# Fitting a minibinder to an aromatic-ring-hydroxylating dioxygenase

The surface our binder covers runs from a loop and short strand, past an arginine-rich helix, to a loop near the end of the target's chain. That target is an aromatic-ring-hydroxylating dioxygenase from Pseudomonadota, possibly just one domain of it.

Target sequence: MTMNRAGVEDFLFYEAELLDAWETEQWATLYTEDALYEVTSPACEDPAGADARNTLFLISDRIDRIRGRATRLTKKTAHAEYPRSKTRHMITNVRVTGGEGDETKARANFAVFRTKEDTSTIYMGEALFTLVETANGVRIRHKRCTLDLNSLYNQGRLTIIL

Our starting minibinder, 80 residues long: MTIEELRAQLQKLINRFQDTDIKDPEVDLDENEDVKIMNPSIYAFIVAAQSGDVEKAEKAVEEFREALEDFIEFVEEVNQ

Predicted complex (target, then binder):
């Protein structure tokens, strides 16, 4: 049985809570061993049909890089985010779009507000999820965030987790 | 070169940009002149690729590459 929307929302809100609290190593435990975390360019008009060979990715992490990114962000040596930005991950318009067996496909809009010193930035777009129910709870097999184009023009490198 | 080959080249350059380690906390990427070239170059590539304009696509990749090389050199000096 796939998850209903309320269950998906609660899980996505928990992921956002961890990220806003900078509990990045706990966040990484939400991902499966075969997970993929991607942030794509705004030109990917059909993210569900996009092939990695045919699209541009700002981030394309398998589980080892997901964990490495999470650990790096806990350290003072992560200079791009030390001192840490303040973030608010707003997750909205959650829809269950499919699923089979223990997998649930979902989509959400995201708006992540990032404030560092006197600069404020908004990263916004659509996130696609493949979620898996496991004996130890819900996990993420695939997360793809497609950024709206305007999110990049006045930005440096993407230094936070969406 | 084809659009597909240029896309593959640009993807490798983007990966290098994202993986570049910056050790100096005083570096402000939002004000870095090379980064200000690199991000619009991605957009310029996407637009050129959508219209099949190989010359503009190639120019976008080269602008990104040149800015990235300058950026890496800057980071290497700052990290010492």
């Amino acid at each position: 049985m796939t998850m209903n929307r309320a269950g998906v929302e609660d899980f996505l809100f928990y992921e956002a809570e961890l990220l806003d609290a900078w509990e990045t190593e706990q966040w990484a435990t939400l991902y499966t061993e075969d997970a993929l975390y991607e942030v794509t360019s705004p030109a990917c008009e059909d993210p569900a049909g996009a092939d990695a060979r045919n699209t541009l990715f700002l981030i394309s992490d398998r589980i080892d890089r997901i964990r490495g990114r999470a650990t790096r962000l806990t350290k003072k040596t992560a200079h791009a985010e030390y001192p840490r930005s303040k973030t608010r991950h707003m997750i909205t318009n959650v829809r269950v779009t499919g699923g089979e067996g223990d997998e649930t496909k979902a989509r959400a809009n995201f708006a992540v507000f990032r404030t560092k010193e006197d600069t404020s930035t908004i990263y916004m777009g659509e996130a696609l999820f493949t979620l898996v129910e496991t004996a130890n709870g819900v996990r993420i097999r695939h997360k793809r965030c497609t950024l709206d184009l305007n999110s990049l023009y006045n930005q440096g490198r993407l230094t936070i987790i969406l | 070169m084809t659009i597909e080959e240029l896309r593959a080249q640009l993807q490798k350059l983007i990966n290098r940009f994202q993986d570049t380690d910056i050790k100096d906390p005083e570096v402000d990427l939002d004000e870095n002149e090379d980064v200000k070239i690199m991000n619009p170059s991605i957009y310029a590539f996407i637009v050129a690729a959508q219209s099949g304009d190989v010359e503009k696509a190639e120019k976008a990749v080269e602008e990104f590459r040149e800015a990235l090389e300058d950026f890496i050199e800057f980071v290497e000096e700052v990290n010492q």

Every structure and binding outcome here comes from computation, not experiment.

At the start, the binder's first helix lies along target L56, F57 and L58, and its second meets the target loop around G156. A binder loop connects the two. Substitutions always refer to the binder, and we compare each candidate with the best design so far.

## The connecting loop and its flanking helices

We begin with D30N+Y43R, which is predicted to spare affinity for the target. In the loop, D30 gives up a hydrogen bond to the backbone of target G156, and the asparagine rests against Q155. On the second helix, Y43 leans on target L149, whereas arginine only grazes A43. Contacts are traded without net benefit, so we keep the starting design.

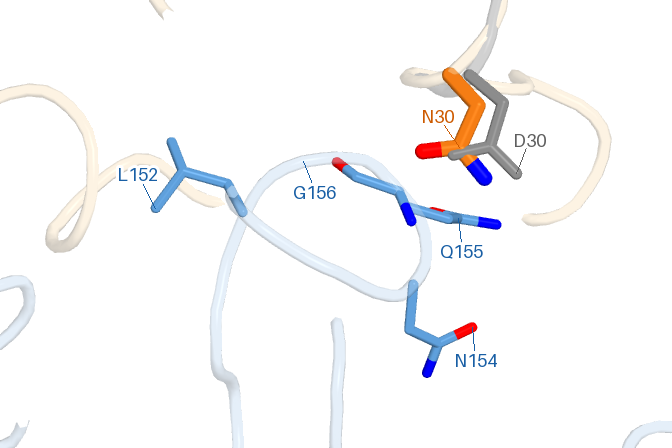
D30N beside target Q155 and G156, with the old binder overlaid on the new pose; close-ups show the old side chain gray, the new one orange and the target blue. Throughout, dashed lines are the polar contacts of just the one model drawn; the text goes by what most predictions agree on, which may be fewer bonds.

Under Q11I+D19A, both on the first helix, predicted affinity moves downward. Q11 hydrogen-bonds to the backbone of target F57, and D19 forms a salt bridge with target R65. Neither replacement can offer those polar interactions, a plausible cause, though this candidate cannot be placed reliably on the target.

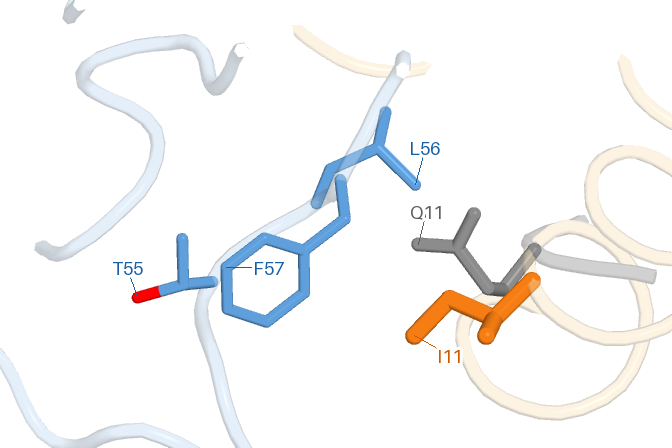
Q11I near target T55, L56 and F57.

Q9E+D24E makes predicted binding stronger. Position 9, on the first helix, has no lasting target contact either way. In the loop, D24 merely brushes target H79, while the longer glutamate lies against A80 and pairs with K116. Extra reach may help, but the binder also repositions, forming salt bridges from E4 to target R53 and from D21 to target R72. We carry both substitutions forward.

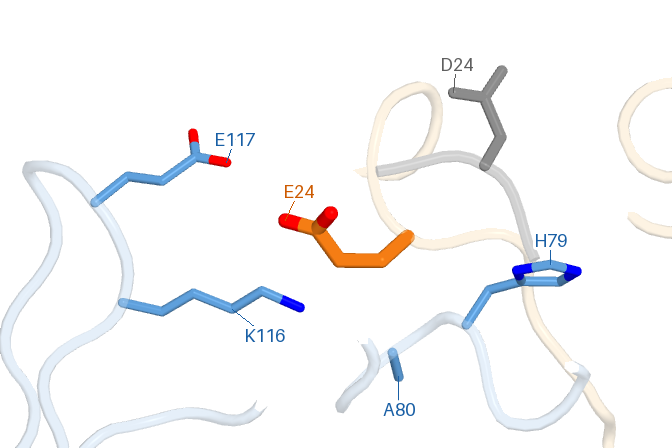
D24E near target H79, A80 and K116, with the old binder overlaid on the new pose.

Against the target, L29Y+Q50H is predicted to make for a worse binder. Loop position 29 leans on target R157 with either side chain, and position 50, on the second helix, stays marginal near target D46. The binder moves, but the contacts offer no clear explanation.

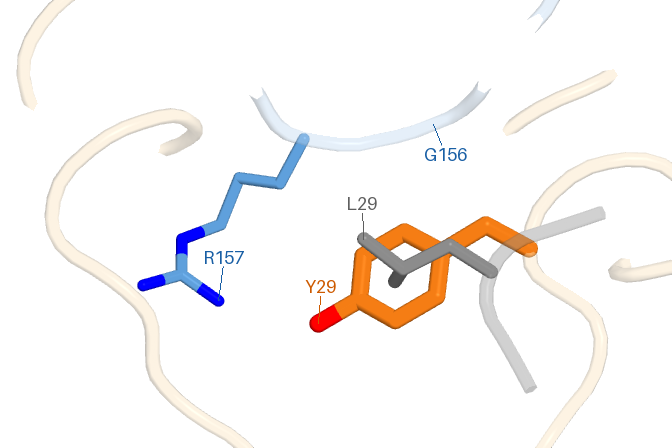
L29Y beside target G156 and R157.

## Along L56 and out to R72

For the R7Q+K23H variant, both changes on the first helix, the computed strength of binding shrinks. R7 lies against target N54 and L56 and hydrogen-bonds to the N54 backbone; the shorter glutamine keeps only L56. Histidine loses the contact K23 makes with target H79, and the bridge from D21 to target R72 disappears. Lost reach could matter at either site.

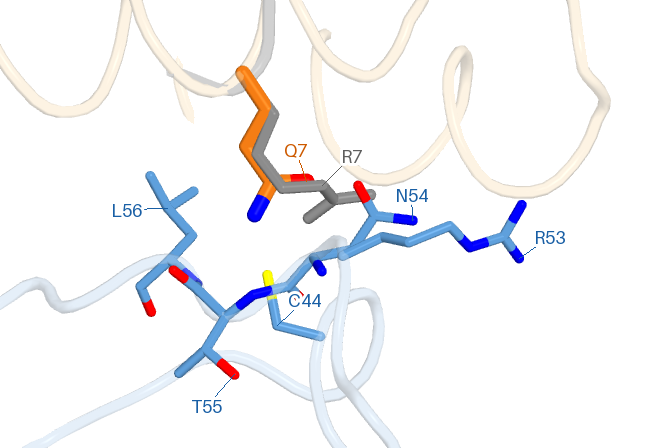
R7Q near target N54 and L56, with the old binder overlaid on the new pose.

The E24N+I46M pair compromises predicted affinity. Neutral asparagine cannot keep the loop's salt bridge to target K116, and only skims H79. On the second helix, position 46 trades target C44 for L56 as the binder resettles. The missing charge is a reasonable suspect, though we cannot separate the two changes.

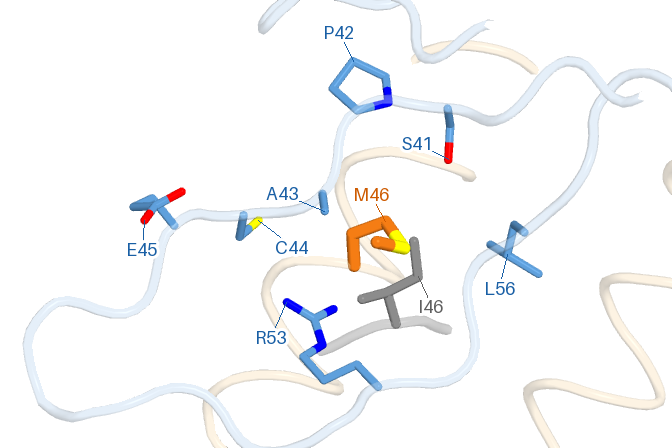
I46M near target C44 and L56.

Under Q11R+I14L, modelled affinity moves sharply downward. On the first helix, Q11 and I14 both cover target L56, and Q11 also holds the F57 backbone. No trustworthy arrangement emerges for the candidate, so we can only infer that this patch is particular about side-chain shape or charge.

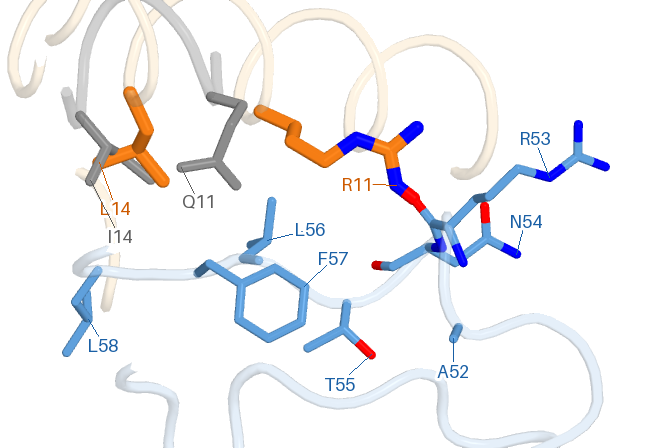
Q11R+I14L facing target L56, F57 and L58.

N15S+D21E, again on the first helix, makes predicted binding weaker. N15 only brushes target F57, and serine makes no lasting contact. Glutamate retains the charge of D21, yet loses the bridge to target R72 as the binder shifts. Keeping a charge does not guarantee keeping its partner.

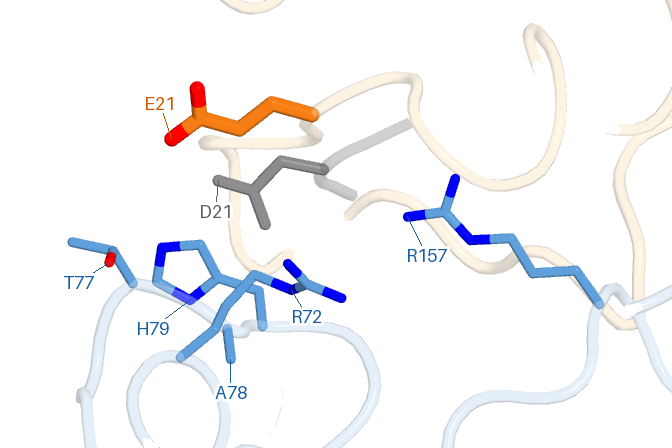
D21E near target R72, H79 and R157.

L10I+Q50E makes for a worse binder in the prediction. On the first helix, isoleucine still meets target L56, as leucine does. Position 50 remains peripheral, drifting from the acidic target residues E45 and D46 toward P42 and A43. Repulsion might contribute to the binder's movement, in which E4 loses its bridge to target R53.

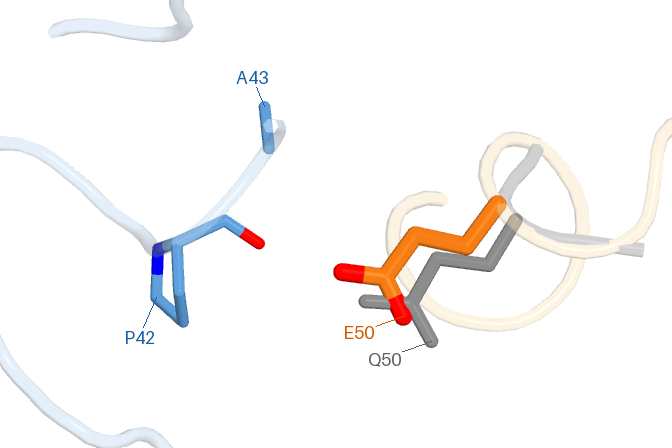
Q50E near target P42 and A43, with the old binder overlaid on the new pose.

For the D21F+Q50M variant, the predicted strength of binding grows. Phenylalanine replaces the salt bridge to target R72 with packing against R72 and T159; an aromatic ring can suit arginine's flat charged group and hydrocarbon stem. Methionine settles against target E45, and the repositioned binder brings F17 onto target L158. Both substitutions stay, and they share the credit.

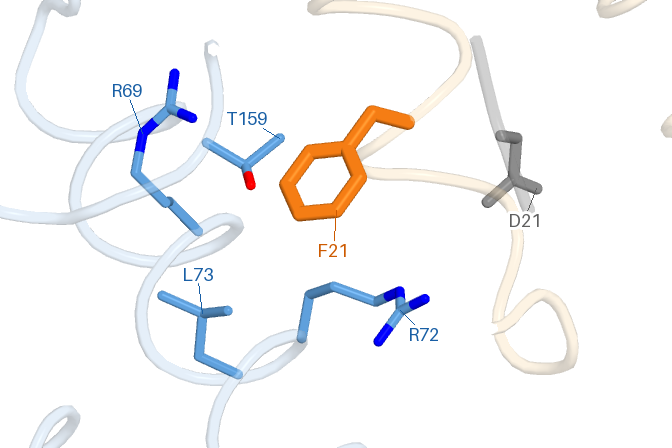
D21F beside target R72 and T159, with the old binder overlaid on the new pose.

The Q11R+V27K pair severely compromises predicted affinity. Arginine loses glutamine's hydrogen bond to target F57 and hardly engages that stretch. In the loop, the backbone bond from V27 to target R72 goes too, perhaps because lysine sits poorly beside a like charge. Both candidates with Q11R fare much worse, which casts suspicion on it without isolating it.

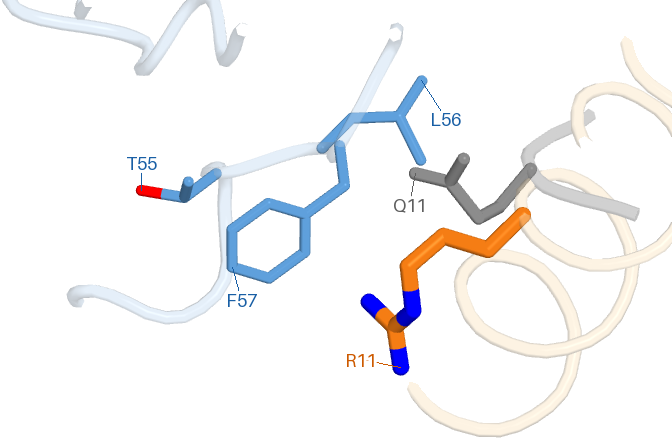
Q11R near target T55, L56 and F57.

## The N154–T159 loop and its surroundings

Under N15D+N39E, predicted affinity moves upward. Aspartate turns a glancing contact with target F57 into a salt bridge and a backbone hydrogen bond with R65. On the second helix, N39 bonds to the backbone of target Q155 and G156; glutamate lies along Q155 through L158 and bonds to the backbone of G156 and R157. Both acids plausibly suit these basic surroundings, and we keep them.

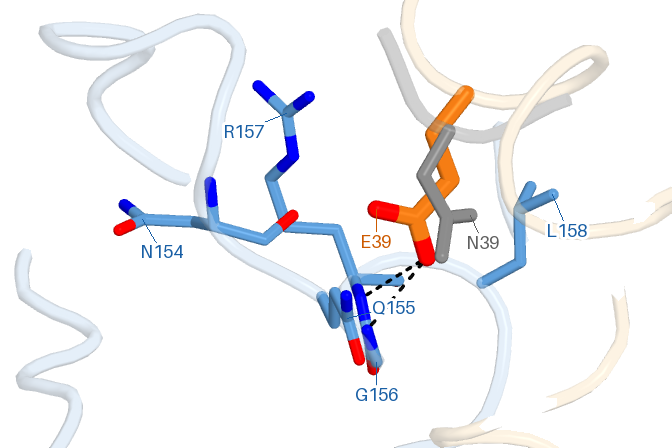
N39E along target N154 through L158.

L10A+Y43E makes computed binding weaker. Alanine scarcely reaches target L56, which leucine covers. Glutamate gains a hydrogen bond to target S151 but surrenders tyrosine's packing against L149 and L152. Binder F17 and Q18 also lose hold of target L158. One new polar bond apparently cannot repay the lost hydrophobic contact.

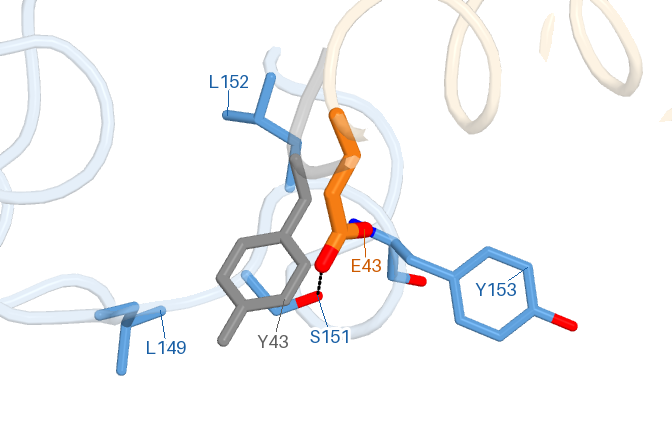
Y43E near target L149, S151 and L152.

Against the target, P25E+E39W is predicted to make for a much worse binder. In the loop, glutamate replaces proline's packing against target K75 with a salt bridge. Tryptophan touches target L58, G156 and R157, but lacks the backbone hydrogen bonds of E39, and F17 and Q18 again lose target L158. Bulk seems a poor replacement for those bonds, though losing proline's stiffness may also count.

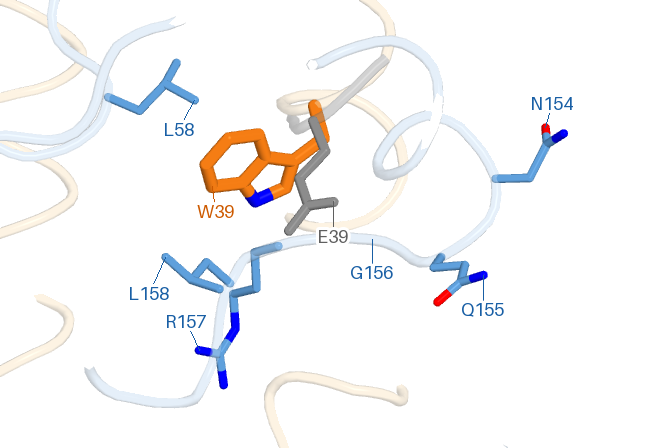
E39W near target L58, G156 and R157.

For the E26Q+L29P variant, the modelled strength of binding grows. Both sit in the binder's loop: position 26 loses its contact with target T77, and proline meets T159 just as leucine does. The contacts don't explain the gain, though proline may steady the loop. This becomes the best design so far.

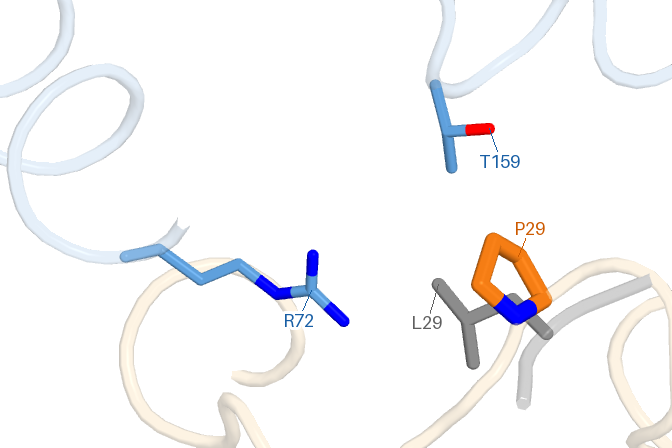
L29P near target R72 and T159.

The E39R+M50A pair compromises predicted affinity. E39 now bonds to the backbone of target G156, R157 and L158 and forms a salt bridge with R157. Arginine manages a bond to the Q155 backbone and contact with L158. Since position 50 has no lasting contact before or after, the charge reversal is the likelier cause.

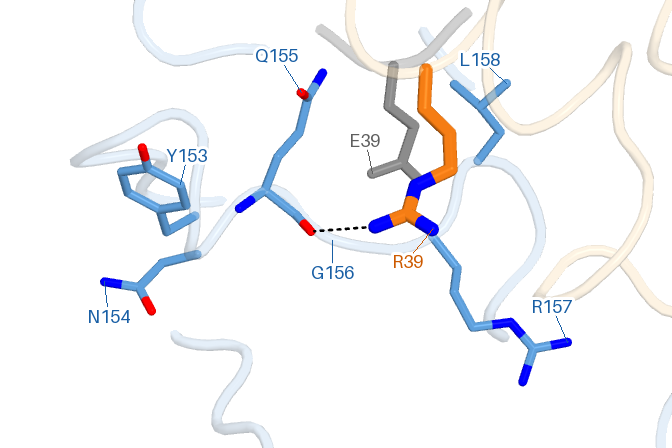
E39R along target Q155 through L158.

Under P29L+E39S, predicted affinity moves steeply downward. Position 29 keeps touching target T159, but serine only skims L152 and G156, apparently too short for glutamate's network. Once more, F17 and Q18 lose target L158. Undoing the proline may add to the cost.

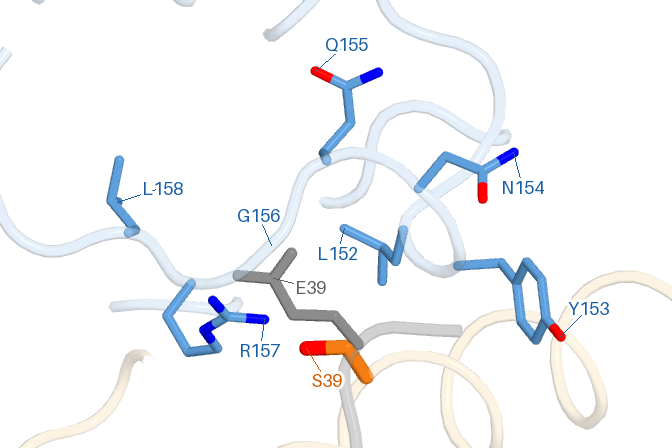
E39S near target L152, G156 and R157.

## The whole interface

Our best design overall carries Q9E+N15D+D21F+D24E+E26Q+L29P+N39E+Q50M. It is predicted to bind far better than the start, with a confidently modelled interface.

Final sequence: MTIEELRAELQKLIDRFQDTFIKEPQVDPDENEDVKIMEPSIYAFIVAAMSGDVEKAEKAVEEFREALEDFIEFVEEVNQ

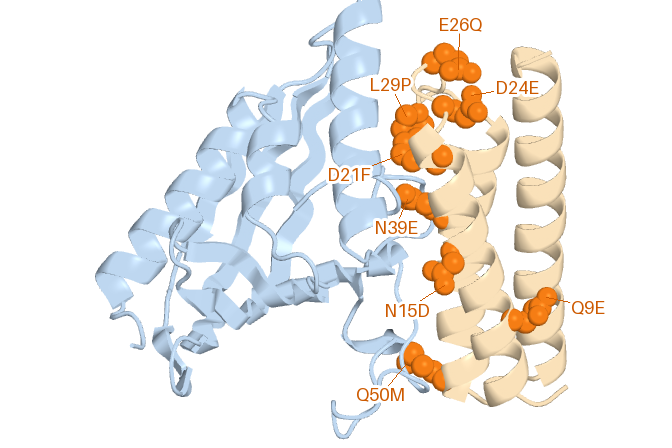
The final complex, with the target pale blue, the binder pale orange and side chains that differ from the start as orange spheres.

So what does this target want? Because substitutions come in pairs, each preference is an inference. Around target L56 and L58, the predictions favor hydrophobic L10 and I14, alongside the long R7 and a Q11 that bonds to the F57 backbone. At the basic helix, they favor acidic D15 and D19 facing target R65 and aromatic F21 against R72. In the binder's loop they favor P25, V27 and P29, with D28 and D30 pairing with target K116, and D30 with R114 too.

At target G156 through L158, they favor a glutamate at binder position 39, long enough to accept backbone hydrogen bonds and pair with R157. Nearby, F17 and Q18 hold target L158, and Y43 covers L152.

They disfavor arginine or isoleucine at binder position 11, trading away hydrophobic bulk at 10 and 43, and tryptophan, arginine or serine at 39.